User: The target is Peptidase C39-like domain-containing protein: MSESNPPFFTAGWLGADEVQQTFAAQYPALAAAAPGLFRDVPADGSPILLYKAFKDVLGDFPAYPAQEIGDCVGFGHGHGVDLLQCVEIALGAPAEYRETDTEFIYASSREAAGILGRQDGSYGSAAVTAMTSIGLVSRDMLGADGPYSGQRAKQWGYSGVPPAIKAEAAAFKLGSAARVGTWDELTTAVRNGYPVSICSGQGFTLQRDKDGFCQAKGSWGHCMVIAGVRFDRPGACILQSWGPDQPVGPTALGQPSYSFWADRAVVERILAQGDSWALAKAPQFVARALPPSWSYHQAA

The starting minibinder is: MIEELFKKVKKMTEEEYKEAFKKIKEEIKDFPPMIKIRILGGFIYEFVRKGNPDMPPYVTEEELKKLLELGEKLKKR

Here is the predicted structure of the unmutated complex.
């Protein structure tokens, strides 16, 4: 009882405690899962702007709501699966885009981890376990109930996902996940079109600087997703779940309004916490050529 | 106002709840995000738990008061 993860100001990540580590141990590091991806390092240092897949496939960035409870683990992984779908479609998959239900990810991760109950929160490792073993739900599968609802997330996070919904989810499992613990693993995943969820205690300012970066500040338990990397000022583009109005300030490289760049050193501290995951639709992570237009931004 | 809505939420209809939730969101729109999700999550929890009596409170009355005070102190502008 007294050894539970201590309460801190949290968006819903419960920390790298024994439960998180138990689930994380079931998955390899990316470098172990797919060593062949690490052979060919590009020389030019062009950015990888995975978020351009949203524009290529959807015509614009998705309109994501602000989270209403401590369900960030659902948002970070749901945004990642949405981006992954757009990458797959842009690379020629004959699939139709369907917005991921973040409440289902949140609740099924808690069910898988055996943590249904009073406190909000979950783990990235439990979320990838749920996505690969239980499955995924799209918002359109839920009809009129599909729009984001903190009430539904809270209810499902307390009682578990309804059995009929879980049965439908089984047709839509994520193919694989791998732990991303280093900058090299991160940039390798992103270069090959794989979004990387990040769960950490790292907090940030809510004001982007002139280059689109937010500064490290304080601690919060938060899960988000990386949708791009850059090398001119080395860093990663992180999608936020505070609604379209946050962070504020200038954007860079055509990033979504609800995103910010984080400096490499800060990203490395996040990855070292052990709850960050590359996401793949297929059972394997394979080398893939991305559209050349995702390697630059031309102001309109 | 927000504290009064919390006291009433267990007796609200769904329509009353939705209207109250919108008022709370607008009232705290400039609060730091971490404070907003505690307040909103607490309000949702009170409404949800009227159908699930075994659920314990997410925030106490004392915690809510502190969250509102802190939110006002730290809000944008």
């Amino acid at each position: 009882m007294s050894e539970s993860n201590p309460p801190f100001f949290t968006a819903g990540w419960l920390g790298a405690d024994e439960v998180q580590q138990t689930f994380a141990a079931q998955y390899p590091a990316l470098a172990a899962a797919a060593p062949g991806l690490f052979r060919d390092v590009p020389a030019d240092g062009s950015p990888i702007l995975l978020y351009k897949a949203f524009k290529d496939v959807l015509g614009d960035f998705p309109a994501y709501p602000a989270q209403e409870i401590g369900d960030c683990v659902g948002f970070g992984h749901g945004h990642g699966v949405d981006l992954l779908q757009c990458v797959e479609i842009a690379l020629g998959a004959p699939a139709e885009y369907r917005e991921t239900d973040t409440e289902f990810i949140y609740a099924s991760s808690r069910e898988a981890a055996g943590i249904l109950g009073r406190q909000d929160g979950s783990y990235g490792s439990a979320a990838v376990t749920a996505m690969t073993s239980i499955g995924l739900v799209s918002r359109d599968m839920l009809g009129a109930d599909g729009p984001y609802s903190g009430q539904r997330a809270k209810q499902w996070g307390y009682s578990g996902v309804p059995p009929a919904i879980k049965a439908e989810a089984a047709a839509f499992k994520l193919g694989s996940a791998a732990r991303v613990g280093t900058w090299d693993e991160l940039t390798t995943a992103v270069r090959n079109g794989y979004p990387v969820s990040i769960c950490s205690g790292q907090g940030f300012t809510l004001q982007r600087d002139k280059d689109g970066f937010c500064q490290a500040k304080g601690s919060w338990g938060h899960c988000m997703v990386i949708a791009g990397v850059r090398f001119d000022r080395p860093g990663a583009c992180i999608l936020q779940s505070w609604g379209p109005d946050q962070p504020v300030g200038p954007t860079a490289l055509g990033q979504p309004s609800y995103s910010f760049w984080a400096d490499r050193a800060v990203v490395e501290r996040i990855l070292a916490q052990g709850d960050s995951w590359a996401l793949a639709k297929a059972p394997q992570f394979v080398a893939r050529a991305l559209p050349p237009s995702w390697s630059y931004h031309q102001a309109a | 106002m927000i504290e009064e809505l919390f006291k009433k939420v267990k007796k609200m209809t769904e329509e009353e709840y939705k209207e109250a939730f919108k008022k709370i969101k607008e009232e705290i729109k400039d609060f730091p995000p971490m404070i907003k999700i505690r307040i909103l999550g607490g309000f949702i929890y009170e409404f949800v738990r009227k159908g699930n009596p075994d659920m314990p409170p997410y925030v106490t009355e004392e915690e809510l008061k502190k969250l509102l005070e802190l939110g006002e102190k730290l809000k944008k502008r």

All structures here are computed, so every effect on binding is a prediction, not a measurement.

What happens to binding if we swap the binder's Pro33 to Asp and Ile35 to Val?

Expert: Predicted binding gets much weaker. In the parent, these helix 3 residues lie against target hydrophobes: Pro33 against Leu206 and Trp242, Ile35 against Phe9. The new design has no reliable placement. A charge probably suits this greasy patch poorly, but the shorter valine could also contribute.

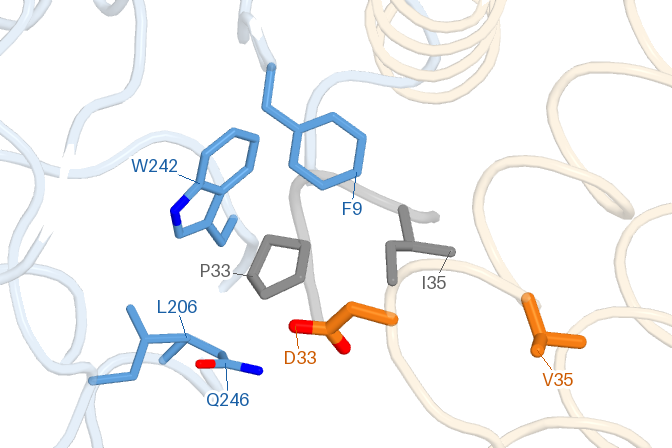
Pro33 to Asp and Ile35 to Val on the parent's pose, with old side chains gray, new ones orange, and target Phe9, Leu206 and Trp242 blue. Each close-up shows one of several predicted models, with close polar atoms joined by dashes; a bond that most other predictions lack is treated as absent in the text.

User: Tell me whether Ile37 to Gly binds better or worse than the parent.

Expert: Far worse, by prediction. Ile37 reaches from helix 3 to target Ala11, Gln67, Ile69 and Trp242. The glycine design's position is uncertain, but removing the side chain likely leaves a cavity and loosens the helix.

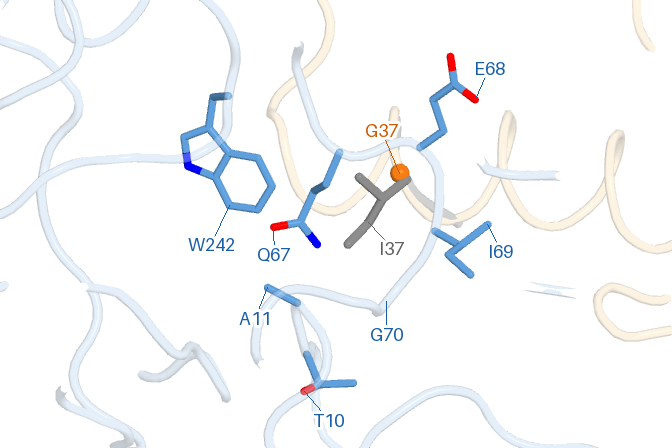
Ile37 to Gly on the parent's pose, by target Ala11, Gln67, Ile69 and Trp242.

User: Does binding survive Ile37 to Leu with Met55 to Leu intact?

Expert: No, it is predicted to weaken. The parent's loop residue Met55 rests on target Lys154 and Tyr158, and neither leucine can be placed confidently. Leucine may fit Ile37's niche less well, though the swaps aren't separated.

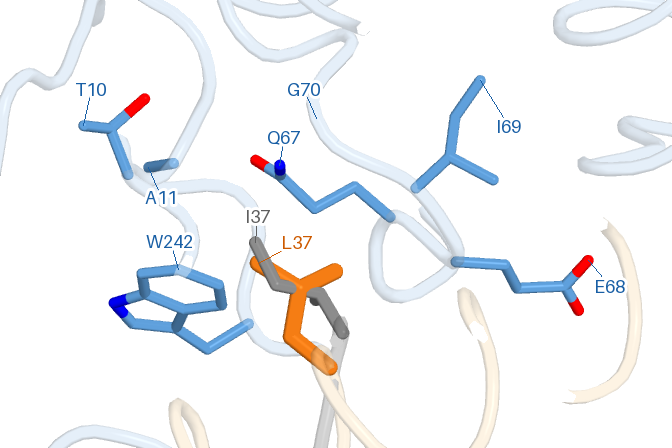
Ile37 to Leu among target Ala11, Gln67, Ile69 and Trp242.

User: How would binding shift with Lys36 to Arg and Met55 to Ile?

Expert: It is expected to strengthen, and this design becomes the parent. On helix 3, Lys36 grazes target Gln246, while arginine also grazes Trp242. Ile55 makes no lasting contact here. Elsewhere, binder Tyr17, Leu40 and Tyr45 pick up target Gln151, Glu68 and Arg118, respectively, while binder Gly41 loses its backbone hydrogen bond to Glu68 and Phe47 leaves Gln151. The interface seems to resettle, and neither swap can take sole credit.

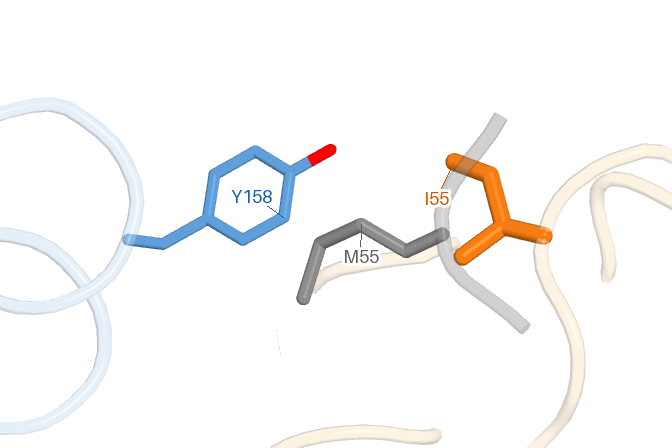
Met55 to Ile near target Tyr158, with the old binder laid onto the new pose.

User: What happens if we go with Leu40 to Ala and Ile44 to Val?

Expert: Computed binding drops sharply. Along helix 3, Leu40 covers target Glu68, and Ile44 meets target Gly150, Gln151 and Lys154. No dependable arrangement emerges after the swaps. Trimming both probably removes useful packing, since even polar residues offer carbon surfaces.

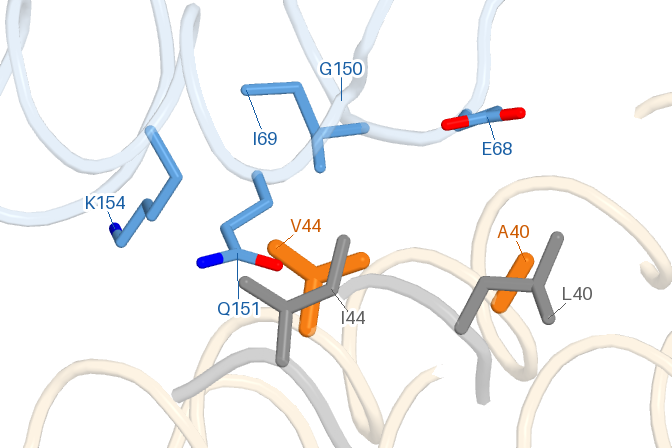
Leu40 to Ala and Ile44 to Val, facing target Glu68, Gly150, Gln151 and Lys154.

User: Does Met34 to Gln leave binding better or worse?

Expert: Much worse, in the prediction. Met34, on helix 3, nestles among target Phe9, Thr10, Ala11, Trp220 and Trp242. Glutamine's contacts are unresolved. It has similar length, but its polar amide is probably costly to bury among aromatic rings.

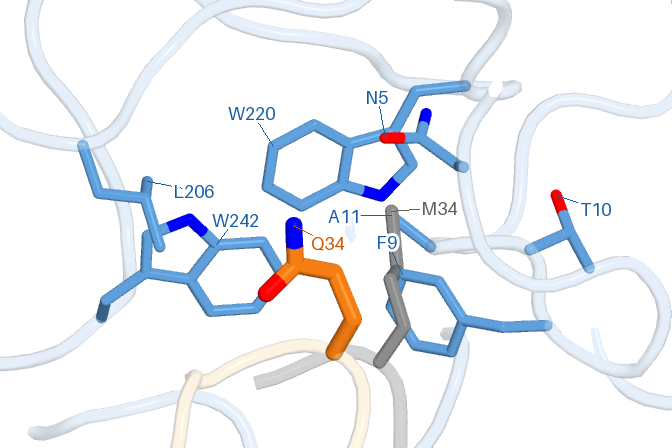
Met34 to Gln beside target Phe9, Trp220 and Trp242.

User: Does binding hold up under Pro32 to Thr and Leu74 to His?

Expert: No, modelled binding weakens. Neither Pro32, in a loop, nor Leu74, in helix 4, touches the target consistently, and the new design lacks a clear pose. Contacts don't explain this result; an effect on the binder's fold is possible.

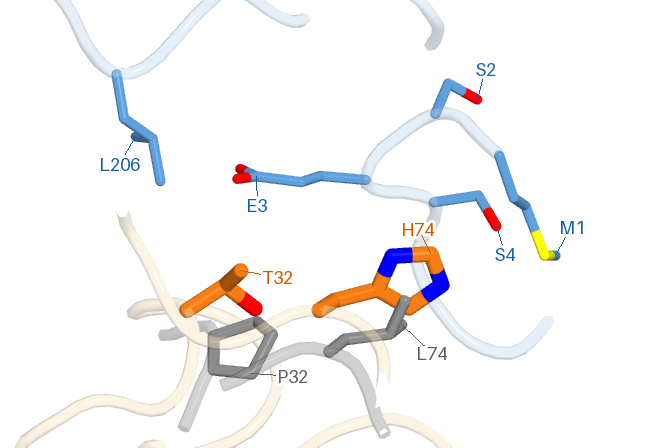
Pro32 to Thr and Leu74 to His, with target Met1 through Ser4 and Leu206.

User: How would binding respond to Tyr58 to Asn?

Expert: It is predicted to weaken greatly. In the parent, this loop tyrosine only brushes target Arg118, Gln119, Asp120 and Lys154, and asparagine's placement is uncertain. Such light contacts hardly explain the loss, so the ring may also support its own loop.

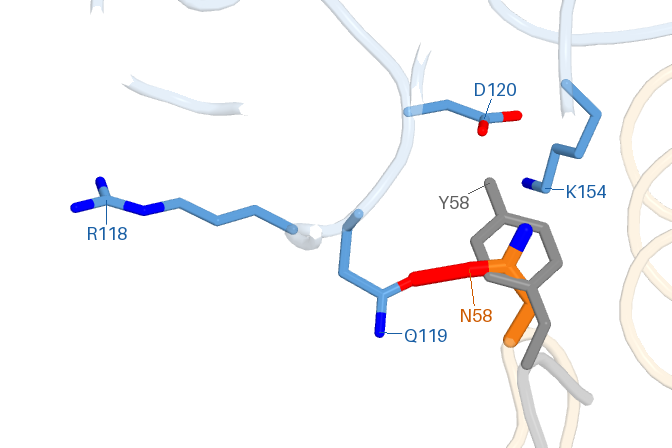
Tyr58 to Asn near target Arg118, Gln119, Asp120 and Lys154.

User: What does Met34 to Asn do to binding?

Expert: Predicted binding gets weaker. With no trustworthy pose, the reason is an inference: asparagine, like glutamine, brings an amide to methionine's largely hydrophobic pocket. Why it costs less than glutamine is unclear.

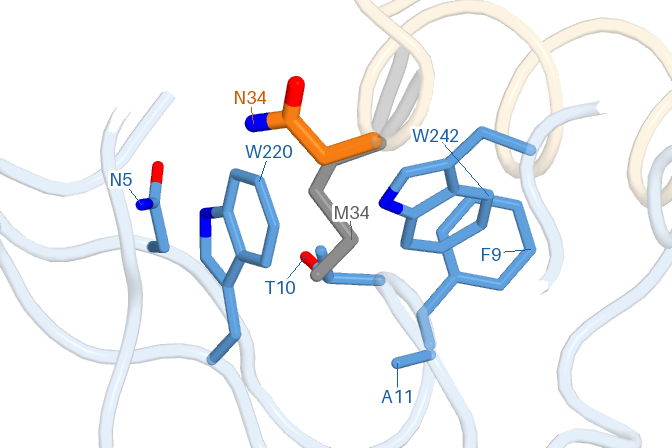
Met34 to Asn beside target Phe9, Ala11, Trp220 and Trp242.

User: Tell me whether Gly41 to Ser is better or worse than the parent.

Expert: Far better in predicted binding, so it is carried forward. Gly41, on helix 3, only skims target Glu68, Ile69 and Lys154. Serine sits against Ile69 and hydrogen bonds to target Asp120 and Lys154, apparently filling a polar gap that glycine leaves open. Binder Glu63 also gains contact with target Phe8.

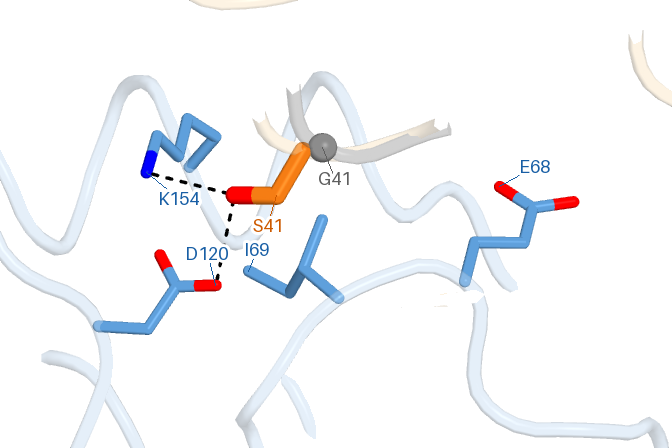
Gly41 to Ser among target Glu68, Ile69, Asp120 and Lys154.

User: Does binding survive Met34 to Pro intact?

Expert: No, it is computed to weaken. Proline keeps target Phe9 and Trp220 but loses Thr10, Ala11 and Trp242, suggesting that its compact ring underfills the pocket. Binder Ile37 and Glu63 also lose target Glu68 and Phe8, respectively.

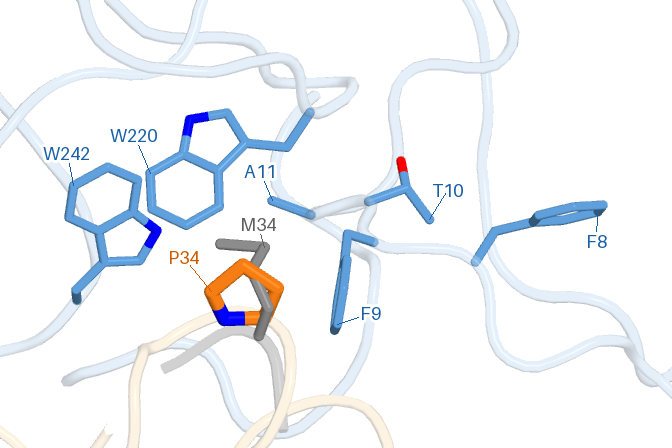
Met34 to Pro with target Phe9, Thr10, Ala11, Trp220 and Trp242.

User: How would binding shift if the binder took on Tyr45 to Thr?

Expert: It is expected to strengthen, making this the parent. Tyr45, on helix 3, leans on target Arg118, Lys154 and Tyr158, whereas threonine hydrogen bonds to Lys154. Binder Ser41 gains a backbone hydrogen bond to target Glu68, and binder Ile44 and Val48 gain packing against Glu68 and Lys154, respectively. The smaller residue may let the helix seat better, although binder Tyr17 loses target Gln151, and Ile37 loses target Ala11 and Glu68.

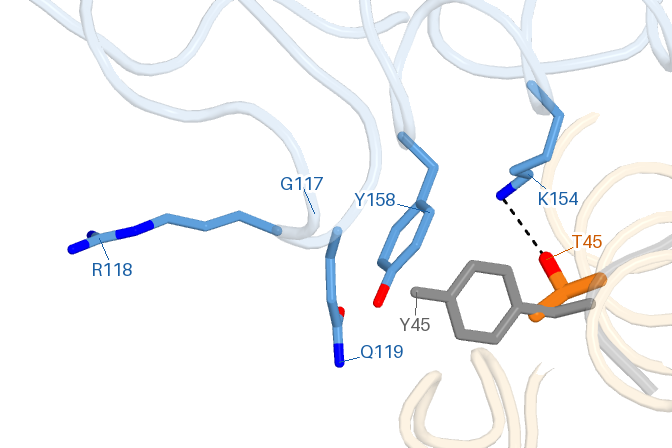
Tyr45 to Thr near target Arg118, Lys154 and Tyr158.

User: What happens with Ser41 to Asn?

Expert: Predicted binding is roughly unchanged, and serine stays. Asparagine keeps the same contacts, including hydrogen bonds to target Asp120 and Lys154, so either small polar residue seems suitable. Binder Ile44 gains target Ile69, while Leu40 loses packing against target Glu68, and Tyr58 against target Gln119 and Asp120.

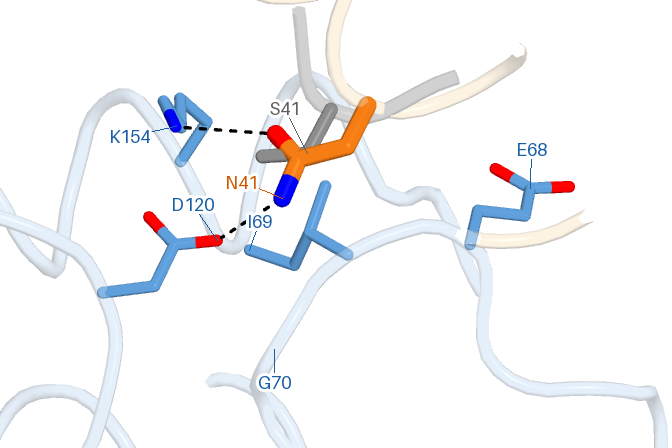
Ser41 to Asn among target Glu68, Ile69, Asp120 and Lys154.

User: Is binding better or worse with Phe47 to Leu?

Expert: Neither; modelled binding is about equal, and the parent stands. Both side chains reach target Gln151 from helix 3, so an aromatic ring appears unnecessary. Binder Ile44 loses target Glu68, and Val48 loses target Lys154 and Gln155, without evident cost.

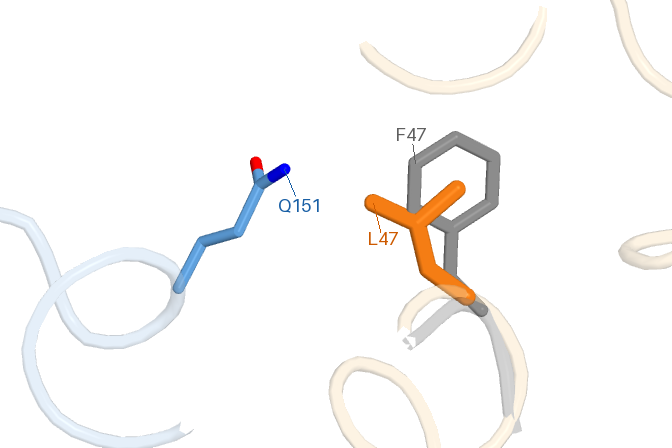
Phe47 to Leu beside target Gln151.

User: Does binding come through Met34 to Ile intact?

Expert: Yes, it is predicted to stay level, and the parent keeps methionine. Isoleucine loses target Trp242 but holds Phe9, Thr10, Ala11 and Trp220. Hydrophobic bulk that reaches Thr10 and Ala11 may be what distinguishes it from proline.

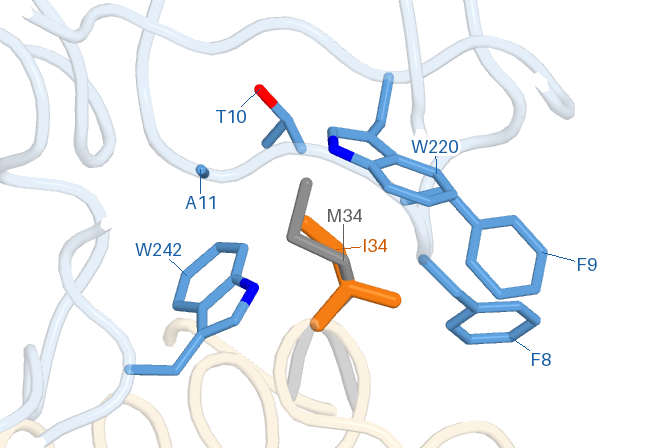
Met34 to Ile with target Phe9, Thr10, Ala11, Trp220 and Trp242.

User: How would Phe47 to Tyr shift binding?

Expert: No real shift is expected, so phenylalanine remains. Either ring rests against target Gln151, and the added hydroxyl finds no evident partner. Binder Ile37 regains target Ala11.

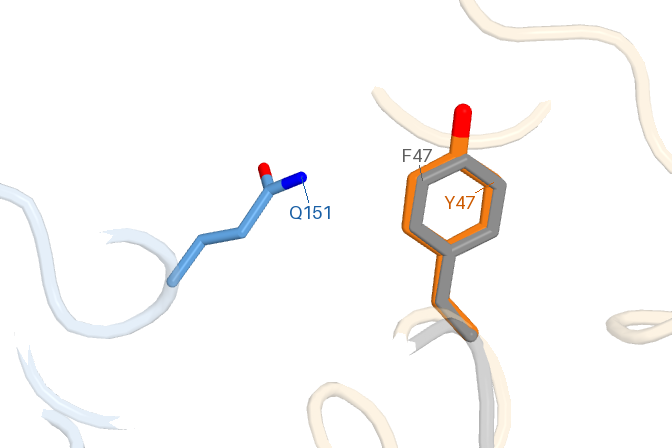
Phe47 to Tyr beside target Gln151.

User: Which design comes out best overall?

Expert: The one carrying Lys36 to Arg, Gly41 to Ser, Tyr45 to Thr and Met55 to Ile. Its interface is modelled confidently, and its predicted binding is far better than the start's.

Its sequence is: MIEELFKKVKKMTEEEYKEAFKKIKEEIKDFPPMIRIRILSGFITEFVRKGNPDIPPYVTEEELKKLLELGEKLKKR

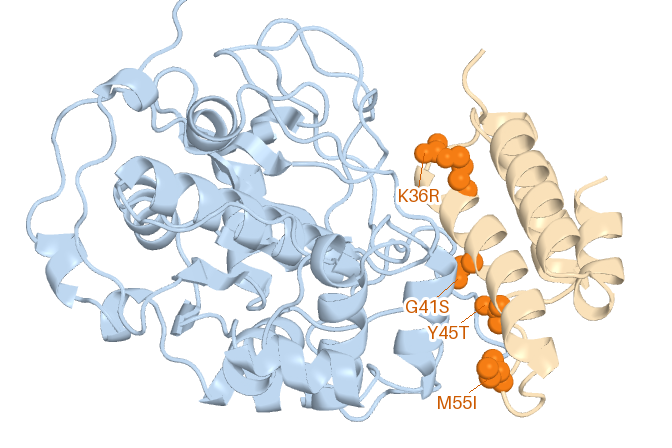
The final complex, with the target pale blue, the binder pale orange and side chains that differ from the start as orange spheres.

User: What does this target want from a binder?

Expert: The predictions favor an interface carried by helix 3, with hydrophobic residues at one end. They prefer Met or Ile at binder position 34, against target Phe9 and Trp220, and Ile37 against target Ile69 and Trp242. Binder Pro33, Ile35, Leu40 and Ile44 also look worth keeping, though that evidence comes from paired swaps.

Further along, they favor small hydrogen-bonding side chains: Ser or Asn at 41 for target Asp120 and Lys154, and Thr at 45 for Lys154. Binder position 47 accepts Phe, Leu or Tyr, while the loop's Tyr58 is best retained beside target Gln119 and Asp120.

They disfavor amides or proline at 34, glycine at 37 or 41, asparagine at 58, and shrinking 40 and 44 together. Even swaps without steady target contacts, like the pair at 32 and 74, can cost predicted binding.